The starting design is a 71-residue minibinder with two helices joined by a long loop. Its target is a DUF2147 domain-containing protein from Gimesia. All structures and outcomes here are predicted, and none rests on measured binding.

Target sequence: MKRMQIVFLLLLLVSPTLAAEPAPEEDYRAVAGKWTRNDQTSNGSPLQVEQEISSKKSIVRVFDLNGKLVHEHQARFQLQRMEQVNVFIYFDLEVTAGPNKGKRQPQPRSFAYRIRNNQFIQIEGLLKEDPSPARFLIWWKKTPPQPDA

Starting binder sequence: QKKSSKKAVKRALRKLKEAAKRAREQFLKEHGFDPDDDDDDDDFFDSFISPPGPSDDEYLELLLFIIDDPQ

Co-folded model of the target and the binder:
Amino acid sequence: MKRMQIVFLLLLLVSPTLAAEPAPEEDYRAVAGKWTRNDQTSNGSPLQVEQEISSKKSIVRVFDLNGKLVHEHQARFQLQRMEQVNVFIYFDLEVTAGPNKGKRQPQPRSFAYRIRNNQFIQIEGLLKEDPSPARFLIWWKKTPPQPDA
Amino acid sequence: QKKSSKKAVKRALRKLKEAAKRAREQFLKEHGFDPDDDDDDDDFFDSFISPPGPSDDEYLELLLFIIDDPQ
């Protein structure tokens, strides 16, 4: 019955120490696809933002009101779970279009998220020092029209 | 207005901040990044303006949703 003591001891060790765990494949399927949100410049001009998430890569594109691409970046990512919190870690960010083309941000950053219905709900600013407020970004699934039968 | 609502917001944000920071720190260690190199001198994304934030009630609702996953 030494196995019961070992299992009990391991459960105690896990309980006092919180660790991020790799997310299951279902989380990767949930974030995958094309997402869009509205944004604006500092003077209020509308921007449309798109994010395309594949198995290990995210691409963000920003378009002005005329549909012109004004910014694009890509990043690698990994999904994790910290208890009930879904964490999106991105790293090796590289700007591939726009005024900052060629700039890189290799250091990892993270945000928390949840998927509901056709929404990708992201809260960012969590790594900033207090009192910086955390902000929500809400993305909607980009669904093409269904073809008529 | 409600003291209990402000307390719930504060607890939810603390939990989220801790989760994001711990997951990032663990990732840094696993991949050999130096946490002290995150001076963030490349804040090129700060030139984009965030969308208008949600109302206070929507903000709390979203926080509770992200923290607590109802069945």
């Amino acid at each position: 019955m030494k196995r019961m003591q070992i299992v009990f001891l391991l459960l105690l060790l896990v309980s006092p120490t919180l660790a991020a765990e790799p997310a299951p494949e279902e989380d990767y399927r949930a974030v995958a696809g094309k997402w869009t949100r509205n944004d604006q410049t500092s003077n209020g001009s509308p921007l449309q933002v798109e994010q395309e998430i594949s198995s290990k890569k995210s691409i963000v594109r920003v378009f002005d009101l005329n549909g012109k691409l004004v910014h694009e970046h890509q990043a690698r990512f990994q999904l994790q779970r910290m208890e009930q919190v879904n964490v999106f870690i991105y790293f090796d960010l590289e700007v591939t279009a726009g005024p900052n083309k060629g700039k890189r941000q290799p250091q990892p950053r993270s945000f928390a998220y949840r998927i509901r219905n056709n929404q990708f709900i992201q809260i960012e600013g969590l790594l900033k020092e207090d009192p910086s407020p955390a902000r929500f970004l809400i993305w909607w699934k980009k669904t093409p029209p269904q073809p008529d039968a | 207005q409600k003291k209990s609502s402000k307390k719930a917001v504060k607890r939810a944000l603390r939990k989220l901040k801790e989760a994001a920071k711990r997951a990032r720190e663990q990732f840094l260690k696993e991949h050999g990044f130096d946490p002290d190199d995150d001076d963030d001198d490349d804040d090129f994304f700060d030139s984009f303006i965030s969308p208008p934030g949600p109302s206070d009630d929507e903000y709390l609702e979203l926080l509770l949703f992200i923290i607590d996953d109802p069945q």

The binder lies mostly across the target's strands. Its first helix runs along target Val85, Leu126 and Pro108, its loop reaches target His71 and Val95, and its second helix covers target Arg114, Ile121 and Phe136. Each trial makes substitutions in the running best, initially this design, and is compared with it.

## Trial 1

Binder Arg22 rests against target Leu18 and Met82, and binder Asp34 hydrogen-bonds through its backbone to target Gln107. Is the binder improved by histidine in place of Arg22 and glutamate in place of Asp34?

Prediction: It appears not; little changes, and the running best stays. Histidine keeps both neighbours and hydrogen-bonds to target Leu18's backbone, while glutamate only brushes target Gln107. The gain and loss may cancel.

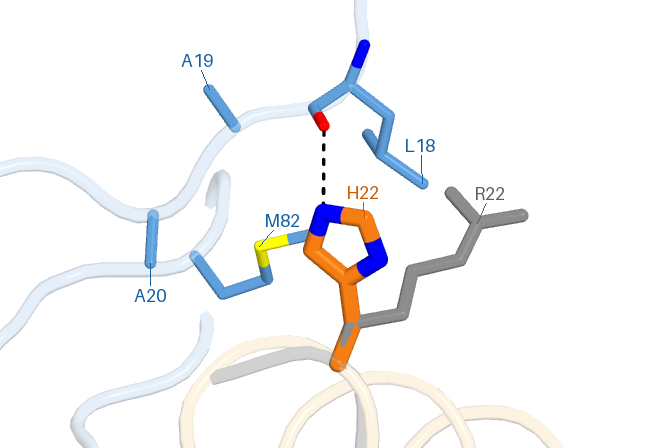
Histidine in place of Arg22 near target Leu18 and Met82, with the old side chain gray, the new one orange and target residues blue. The close-ups each come from a single predicted structure, whose polar contacts are dashed; the text goes by what most predictions agree on, which may be fewer bonds.

## Trial 2

Binder Leu13 grazes target Ile123 and Ala134, while binder Leu16 nestles against target Val85, Ile123 and Leu126. Do isoleucine in place of Leu13 and arginine in place of Leu16 raise, lower or preserve binding?

Prediction: They lower it sharply. Isoleucine reaches target Phe136, but arginine loses target Leu126 and lies near target Arg114. A charge on a greasy patch, beside a like charge, is the likelier culprit.

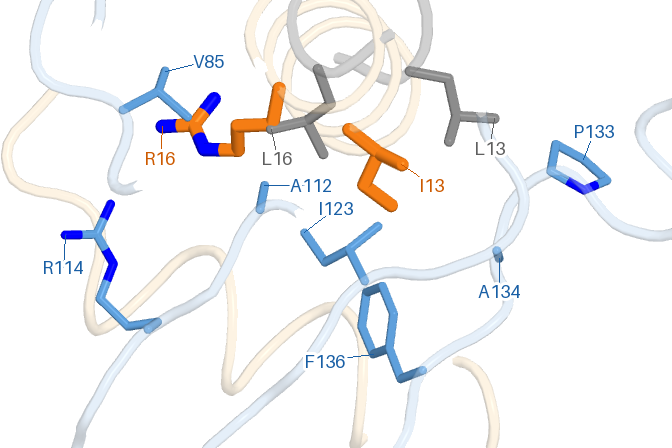
Arginine in place of Leu16 and isoleucine in place of Leu13, with target Val85, Arg114, Ile123 and Phe136.

## Trial 3

Binder Ile49 skims target Asp39 and Gln40, and binder Ile67 skims target Gln84, Val85 and Arg114. Do alanine in place of Ile49 and arginine in place of Ile67 hurt binding?

Prediction: Yes, badly. The variant cannot be placed reliably on the target, and the faint original contacts do not explain so large a loss.

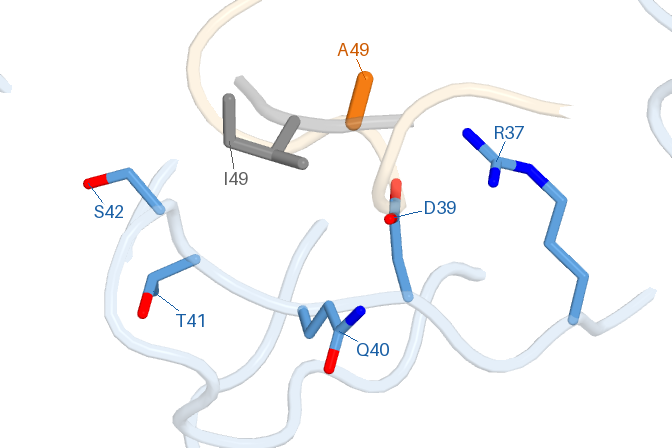
Alanine in place of Ile49, overlaid on the earlier pose near target Asp39 and Gln40.

## Trial 4

Binder Arg22 touches target Leu18 and Met82, and binder Phe33 leans on target Pro108. Is the binder improved by leucine in place of Arg22 and histidine in place of Phe33?

Prediction: It appears not; binding worsens. Leucine keeps only target Met82, and histidine finds no lasting partner. Either loss could matter; a large aromatic ring probably suits proline's nonpolar face better than polar histidine does.

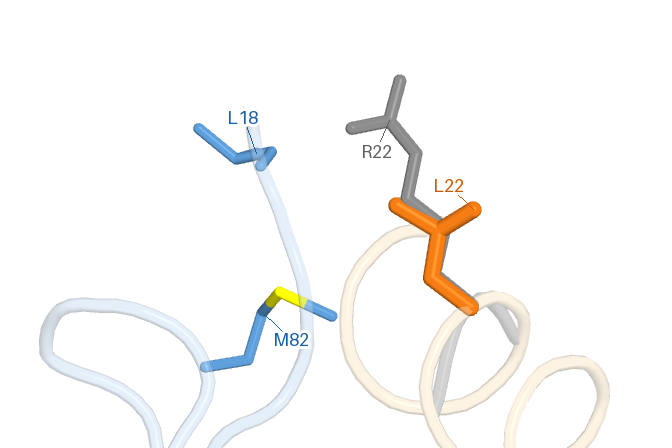
Leucine in place of Arg22, with target Leu18 and Met82.

## Trial 5

Binder Leu16 occupies its greasy patch, Ala20 meets target Ser110 and Leu126, Arg22 meets target Leu18 and Met82, and Leu63 meets target Phe136. Do glutamine in place of Leu16, leucine in place of Ala20, valine in place of Arg22 and lysine in place of Leu63 raise, lower or preserve binding?

Prediction: They lower it. Leucine spreads toward target Val87 and Phe111, and lysine retains target Phe136. However, glutamine gives up target Ile123 and Leu126, valine loses target Leu18, and binder Arg24 loses its hold. Lost hydrophobic cover plausibly contributes.

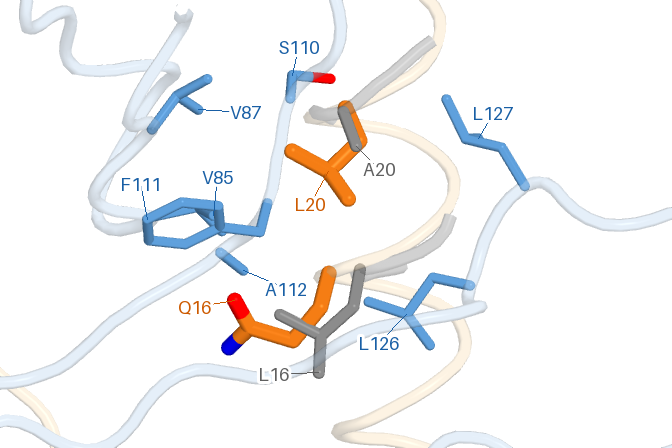
Leucine in place of Ala20 and glutamine in place of Leu16, with target Val85, Val87, Ala112 and Leu126.

## Trial 6

Binder Phe27 sits among target Gln78, Ile89, Phe91 and Pro108, and binder Asp34 bonds to target Gln107. Binder Pro51 and Ile67 make only glancing contact. Do leucine in place of Phe27, glutamate in place of Asp34, glycine in place of Pro51 and leucine in place of Ile67 hurt binding?

Prediction: Yes, they hurt it. Binder Leu27 keeps the same neighbours, but glutamate lets go, the pose shifts, and binder Leu16 leaves target Ile123 and Leu126. A smaller side chain at 27 or a floppier loop could be responsible.

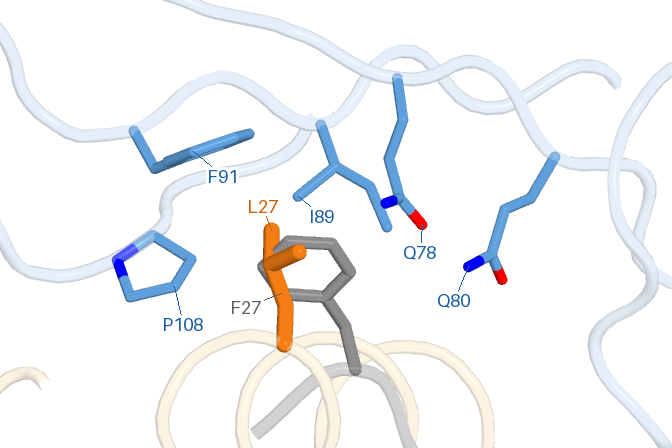
Leucine in place of Phe27, with target Gln78, Ile89, Phe91 and Pro108.

## Trial 7

Binder Lys15 brushes target Glu83 and Val85, next to Leu16 on its greasy patch. Is the binder improved by glutamine in place of Lys15 and tyrosine in place of Leu16?

Prediction: It appears not; binding worsens greatly, and no dependable placement emerges. Tyrosine may be too bulky and polar for a patch that seems to prefer leucine.

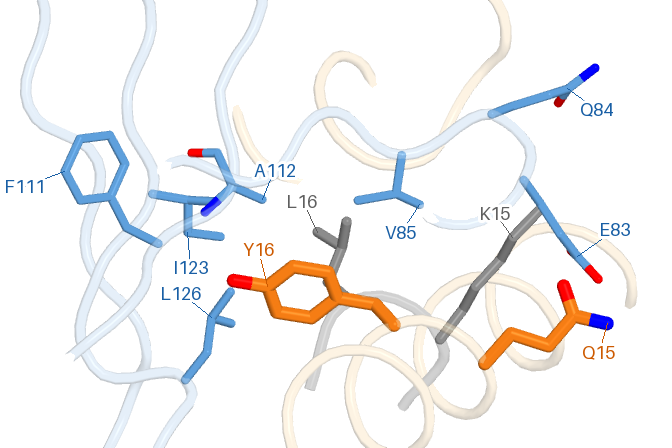
Tyrosine in place of Leu16 and glutamine in place of Lys15, overlaid on the earlier pose near target Glu83, Val85, Ile123 and Leu126.

## Trial 8

Binder Arg24 hydrogen-bonds to target Pro108's backbone and touches target Leu127, while binder Pro54 has no regular partner. Do histidine in place of Arg24 and leucine in place of Pro54 raise, lower or preserve binding?

Prediction: They raise it, and both enter the running best. Histidine lies against target Pro108, Arg109 and Leu127 and hydrogen-bonds to target Ser110, which loses its bond to binder Ala20. Leucine joins the side chains around target Phe136. A compact polar ring and extra hydrophobic cover could both help.

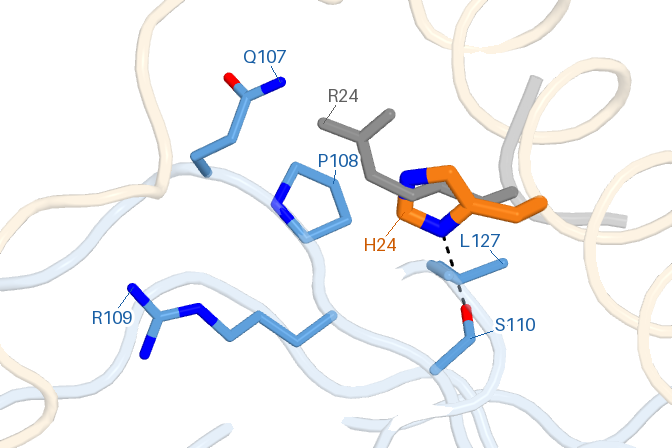
Histidine in place of Arg24, with target Pro108, Arg109, Ser110 and Leu127.

## Trial 9

Binder Phe27 contacts target Gln78, Ile89, Phe91 and Pro108, while binder Phe45 now only grazes target His71 and His73. Do isoleucine in place of Phe27 and histidine in place of Phe45 hurt binding?

Prediction: Yes, severely. Histidine gains a hydrogen bond to target Tyr90, but isoleucine loses target Gln78 and Phe91. Together with trial 6, this suggests that a broad ring fills the site better than an aliphatic chain.

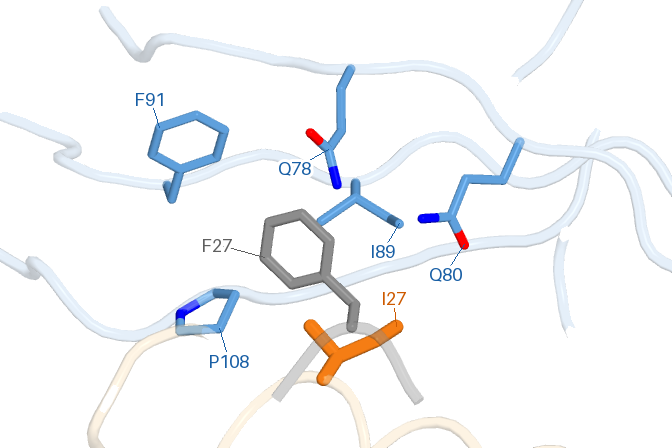
Isoleucine in place of Phe27, with target Gln78, Ile89, Phe91 and Pro108.

## Trial 10

Binder Lys17 rests on target Leu126, and binder Lys21 skims target Leu127. Is the binder improved by arginine in place of Lys17 and glutamate in place of Lys21?

Prediction: It appears not; binding is about the same, so neither is kept. Arginine loosens from target Leu126 while glutamate settles against target Leu127. Their charged tips can probably stay in water.

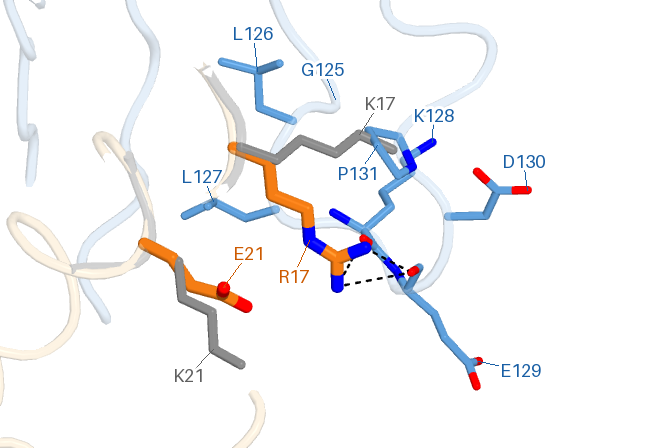
Arginine in place of Lys17 and glutamate in place of Lys21, with target Leu126, Leu127 and Asp130.

## Trial 11

In the binder's loop, Asp42 brushes target Gln105 and Ser47 has no stable contact. Do arginine in place of Asp42 and threonine in place of Ser47 raise, lower or preserve binding?

Prediction: They preserve it, and the running best stands. Both positions stay peripheral, which may be why even a charge reversal is tolerated.

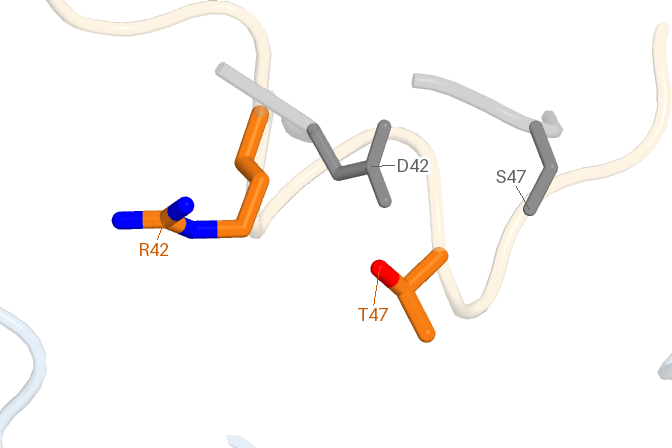
Arginine in place of Asp42 and threonine in place of Ser47, with no target residue near enough to draw.

## Trial 12

Binder Ala20 touches target Leu126, and binder Asp43 forms a salt bridge with target Arg109. Do tyrosine in place of Ala20 and glycine in place of Asp43 hurt binding?

Prediction: Yes, greatly. Tyrosine makes broad contact and hydrogen-bonds to target Ser110, but binder Leu16 and Ala19 lose partners, and glycine removes the salt bridge. The large ring may wedge the helix out of position.

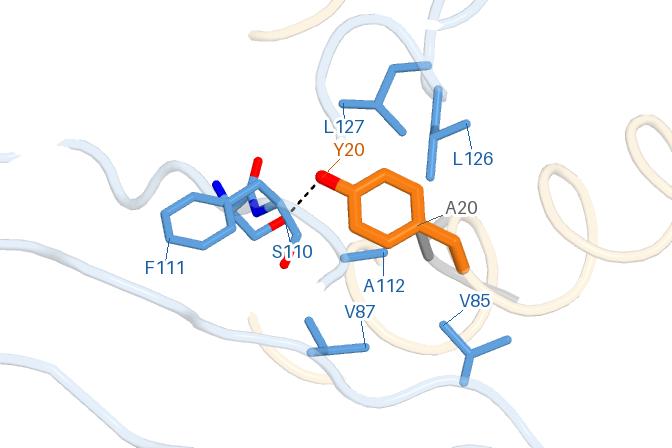
Tyrosine in place of Ala20, with target Val87, Ser110, Phe111 and Leu126.

## Trial 13

Binder Leu16 holds its patch, Gln26 bonds to target Ala20's backbone, Phe65 lies across target Arg114, Arg116 and Ile121, and Asp68 sits at the fringe. Is the binder improved by arginine in place of Leu16, tyrosine in place of Gln26, aspartate in place of Phe65 and serine in place of Asp68?

Prediction: It appears not; binding falls steeply. Arginine keeps only target Val85, and tyrosine loses the hydrogen bond. Aspartate gains a salt bridge to target Arg116, which seemingly cannot repay the lost nonpolar contact.

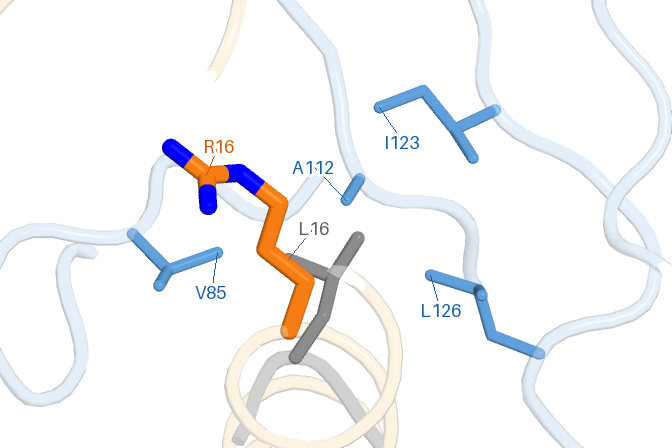
Arginine in place of Leu16, with target Val85, Ile123 and Leu126.

## Trial 14

Binder Ala23 touches target Val87, Leu28 touches target Pro108, Phe44 sits among target Leu93, Val95, Asn100 and Lys103, and Phe65 spans target Arg114, Arg116 and Ile121. Do leucine in place of Ala23, lysine in place of Leu28, serine in place of Phe44 and leucine in place of Phe65 raise, lower or preserve binding?

Prediction: They lower it greatly. Lysine retains target Pro108, but serine detaches, binder Leu65 hardly makes contact, and binder Leu23 finds different neighbours as the pose moves. Removing both aromatic anchors is a plausible cause.

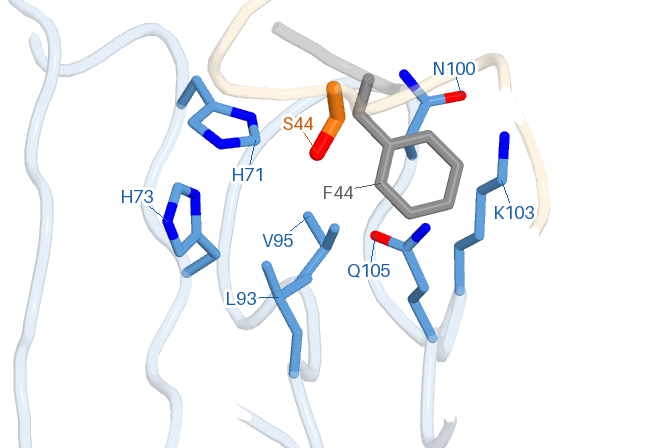
Serine in place of Phe44, with target Leu93, Val95, Asn100 and Lys103.

## Trial 15

Binder Phe33 leans on target Pro108, Phe48 and Ile49 hover near target Asp39, and Ser50 has no settled partner. Do tyrosine in place of Phe33, glutamine in place of Phe48, tyrosine in place of Ile49 and proline in place of Ser50 hurt binding?

Prediction: No, binding is essentially unchanged, and none is kept. Binder Tyr33 retains target Pro108, Tyr49 meets target Arg37, and the others touch only lightly. Little of importance seems to be gained or lost.

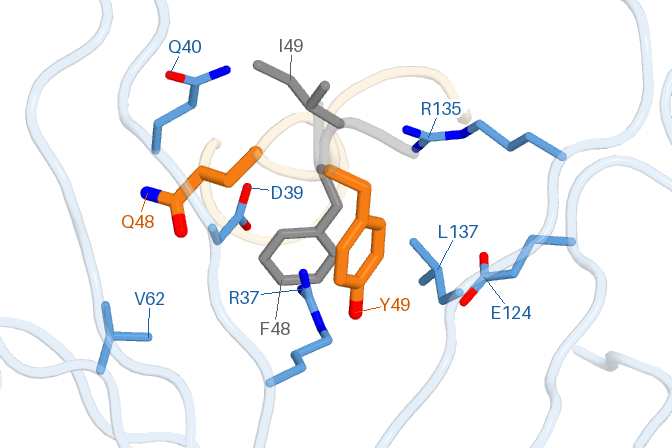
Tyrosine in place of Ile49 and glutamine in place of Phe48, with target Arg37, Asp39 and Gln40.

## Trial 16

Binder Asp42, Ile49 and Ser50 make little contact, while binder Ile66 touches target Ile121, Ile123 and Phe136 and bonds through its backbone to target Arg114. Is the binder improved by lysine in place of Asp42, tyrosine in place of Ile49, leucine in place of Ser50 and leucine in place of Ile66?

Prediction: It appears so, and all four enter the running best. Lysine stays peripheral. Binder Tyr49 pairs backbone to backbone with target Gln40, while binder Leu50 bonds through its backbone to target Asp39 and covers target Leu137. Binder Leu66 trades target Ile121 and the hydrogen bond for packing along target Ala112, Tyr113 and Arg114. A better-anchored loop or a snugger helix could explain the gain; Tyr49 brought no net benefit with its trial 15 companions.

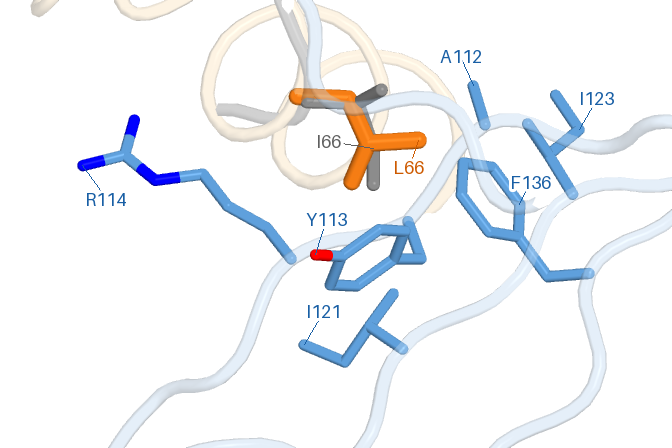
Leucine in place of Ile66, with target Ala112, Tyr113, Arg114, Ile123 and Phe136.

## Trial 17

Binder Ala20 touches target Leu126, and binder Asp69 now has no consistent contact. Do valine in place of Ala20 and proline in place of Asp69 raise, lower or preserve binding?

Prediction: They preserve it, leaving the running best unchanged. Valine adds neighbours including target Val87 and Phe111, and proline meets target Arg114, but binder Phe65 loses its bond to that arginine. Valine seems small enough to fit without clear benefit.

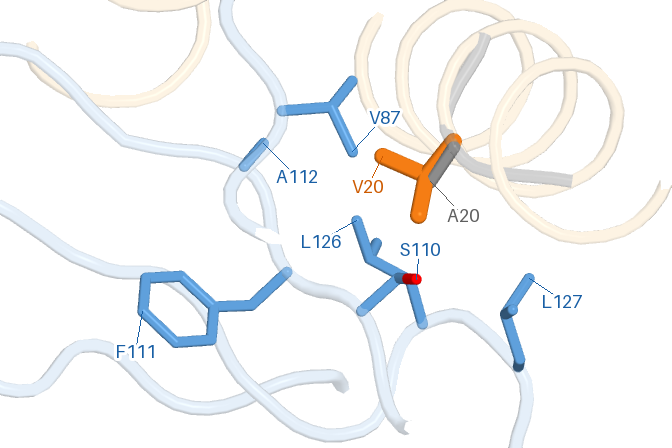
Valine in place of Ala20, with target Val87, Ser110, Phe111 and Leu126.

## Trial 18

Binder Lys17 touches target Leu126, Tyr49 pairs with target Gln40, Pro51 grazes target Asp39, and Leu66 reaches from target Ala112 to Phe136. Do valine in place of Lys17, serine in place of Tyr49, asparagine in place of Pro51 and tyrosine in place of Leu66 hurt binding?

Prediction: Yes, badly. Valine and asparagine both find contacts. Serine bonds to target Asp39 but loses the backbone pairing, and tyrosine bonds to target Tyr113 and Arg114 but leaves target Ala112 and Phe136. The new hydrogen bonds apparently cannot replace the earlier fit.

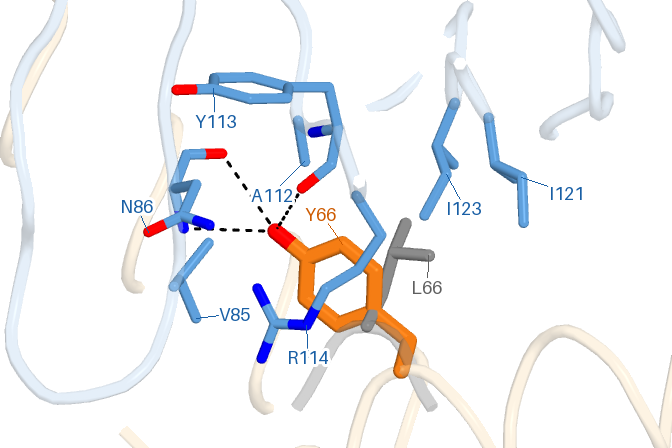
Tyrosine in place of Leu66, with target Ala112, Tyr113, Arg114 and Ile123.

## Trial 19

Binder Ala19 touches target Met82 and Val85, Ala20 touches target Leu126, Gln26 bonds to target Ala20's backbone, and Pro35 skims target Gln107. Is the binder improved by histidine in place of Ala19, leucine in place of Ala20, phenylalanine in place of Gln26 and serine in place of Pro35?

Prediction: It appears not; binding worsens. Histidine bonds to target Glu83 and leucine broadens its contacts, but phenylalanine forfeits glutamine's hydrogen bond and serine disengages. Crowding beneath the helix may also contribute.

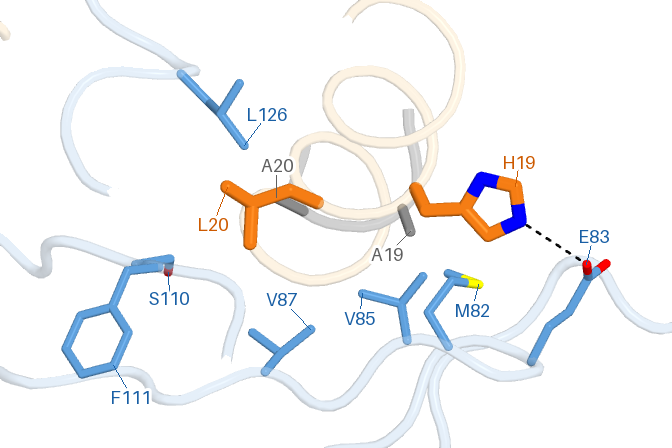
Leucine in place of Ala20 and histidine in place of Ala19, with target Met82, Glu83, Val87 and Leu126.

## What this target wants

The overall best comes from trial 16 and carries His24, Lys42, Tyr49, Leu50, Leu54 and Leu66. It is predicted to bind far better than the starting design, with a confidently modelled interface.

Final binder sequence: QKKSSKKAVKRALRKLKEAAKRAHEQFLKEHGFDPDDDDDDKDFFDSFYLPPGLSDDEYLELLLFLIDDPQ

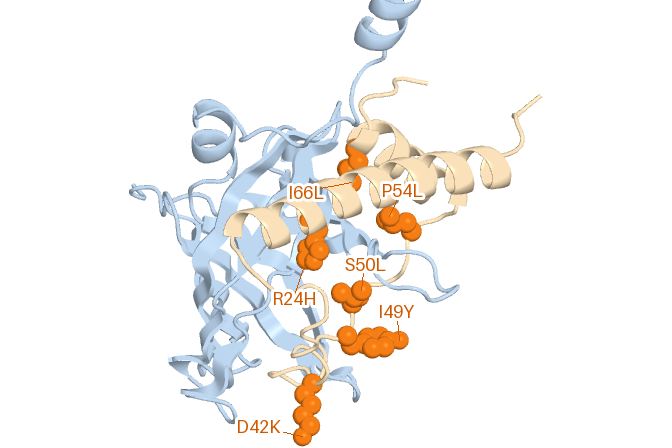
The final complex, with the target pale blue, the binder pale orange and side chains that differ from the start as orange spheres.

Because substitutions always came in groups, each position's preference is an inference. On the first helix, the predictions favor leucine at binder position 16 against target Val85, Ile123 and Leu126, alanine or valine at 20, histidine at 24 beside target Ser110, and phenylalanine at 27 beside target Phe91.

In the loop, they favor aromatic rings at binder positions 33 and 44, Tyr49 and Leu50 with backbone bonds to target Gln40 and Asp39, and Leu54 against target Phe136. On the second helix, they favor Phe65 across target Arg114 and Arg116, and Leu66 against target Ile123 and Phe136. Binder positions 21, 42 and 47 appear tolerant.

The predictions argue against charged, polar or bulky replacements at binder position 16, large side chains at 20, small ones at 49, tyrosine at 66, and removing the rings at 27, 44 or 65. Added hydrogen bonds and salt bridges seem a poor trade when they cost hydrophobic fit.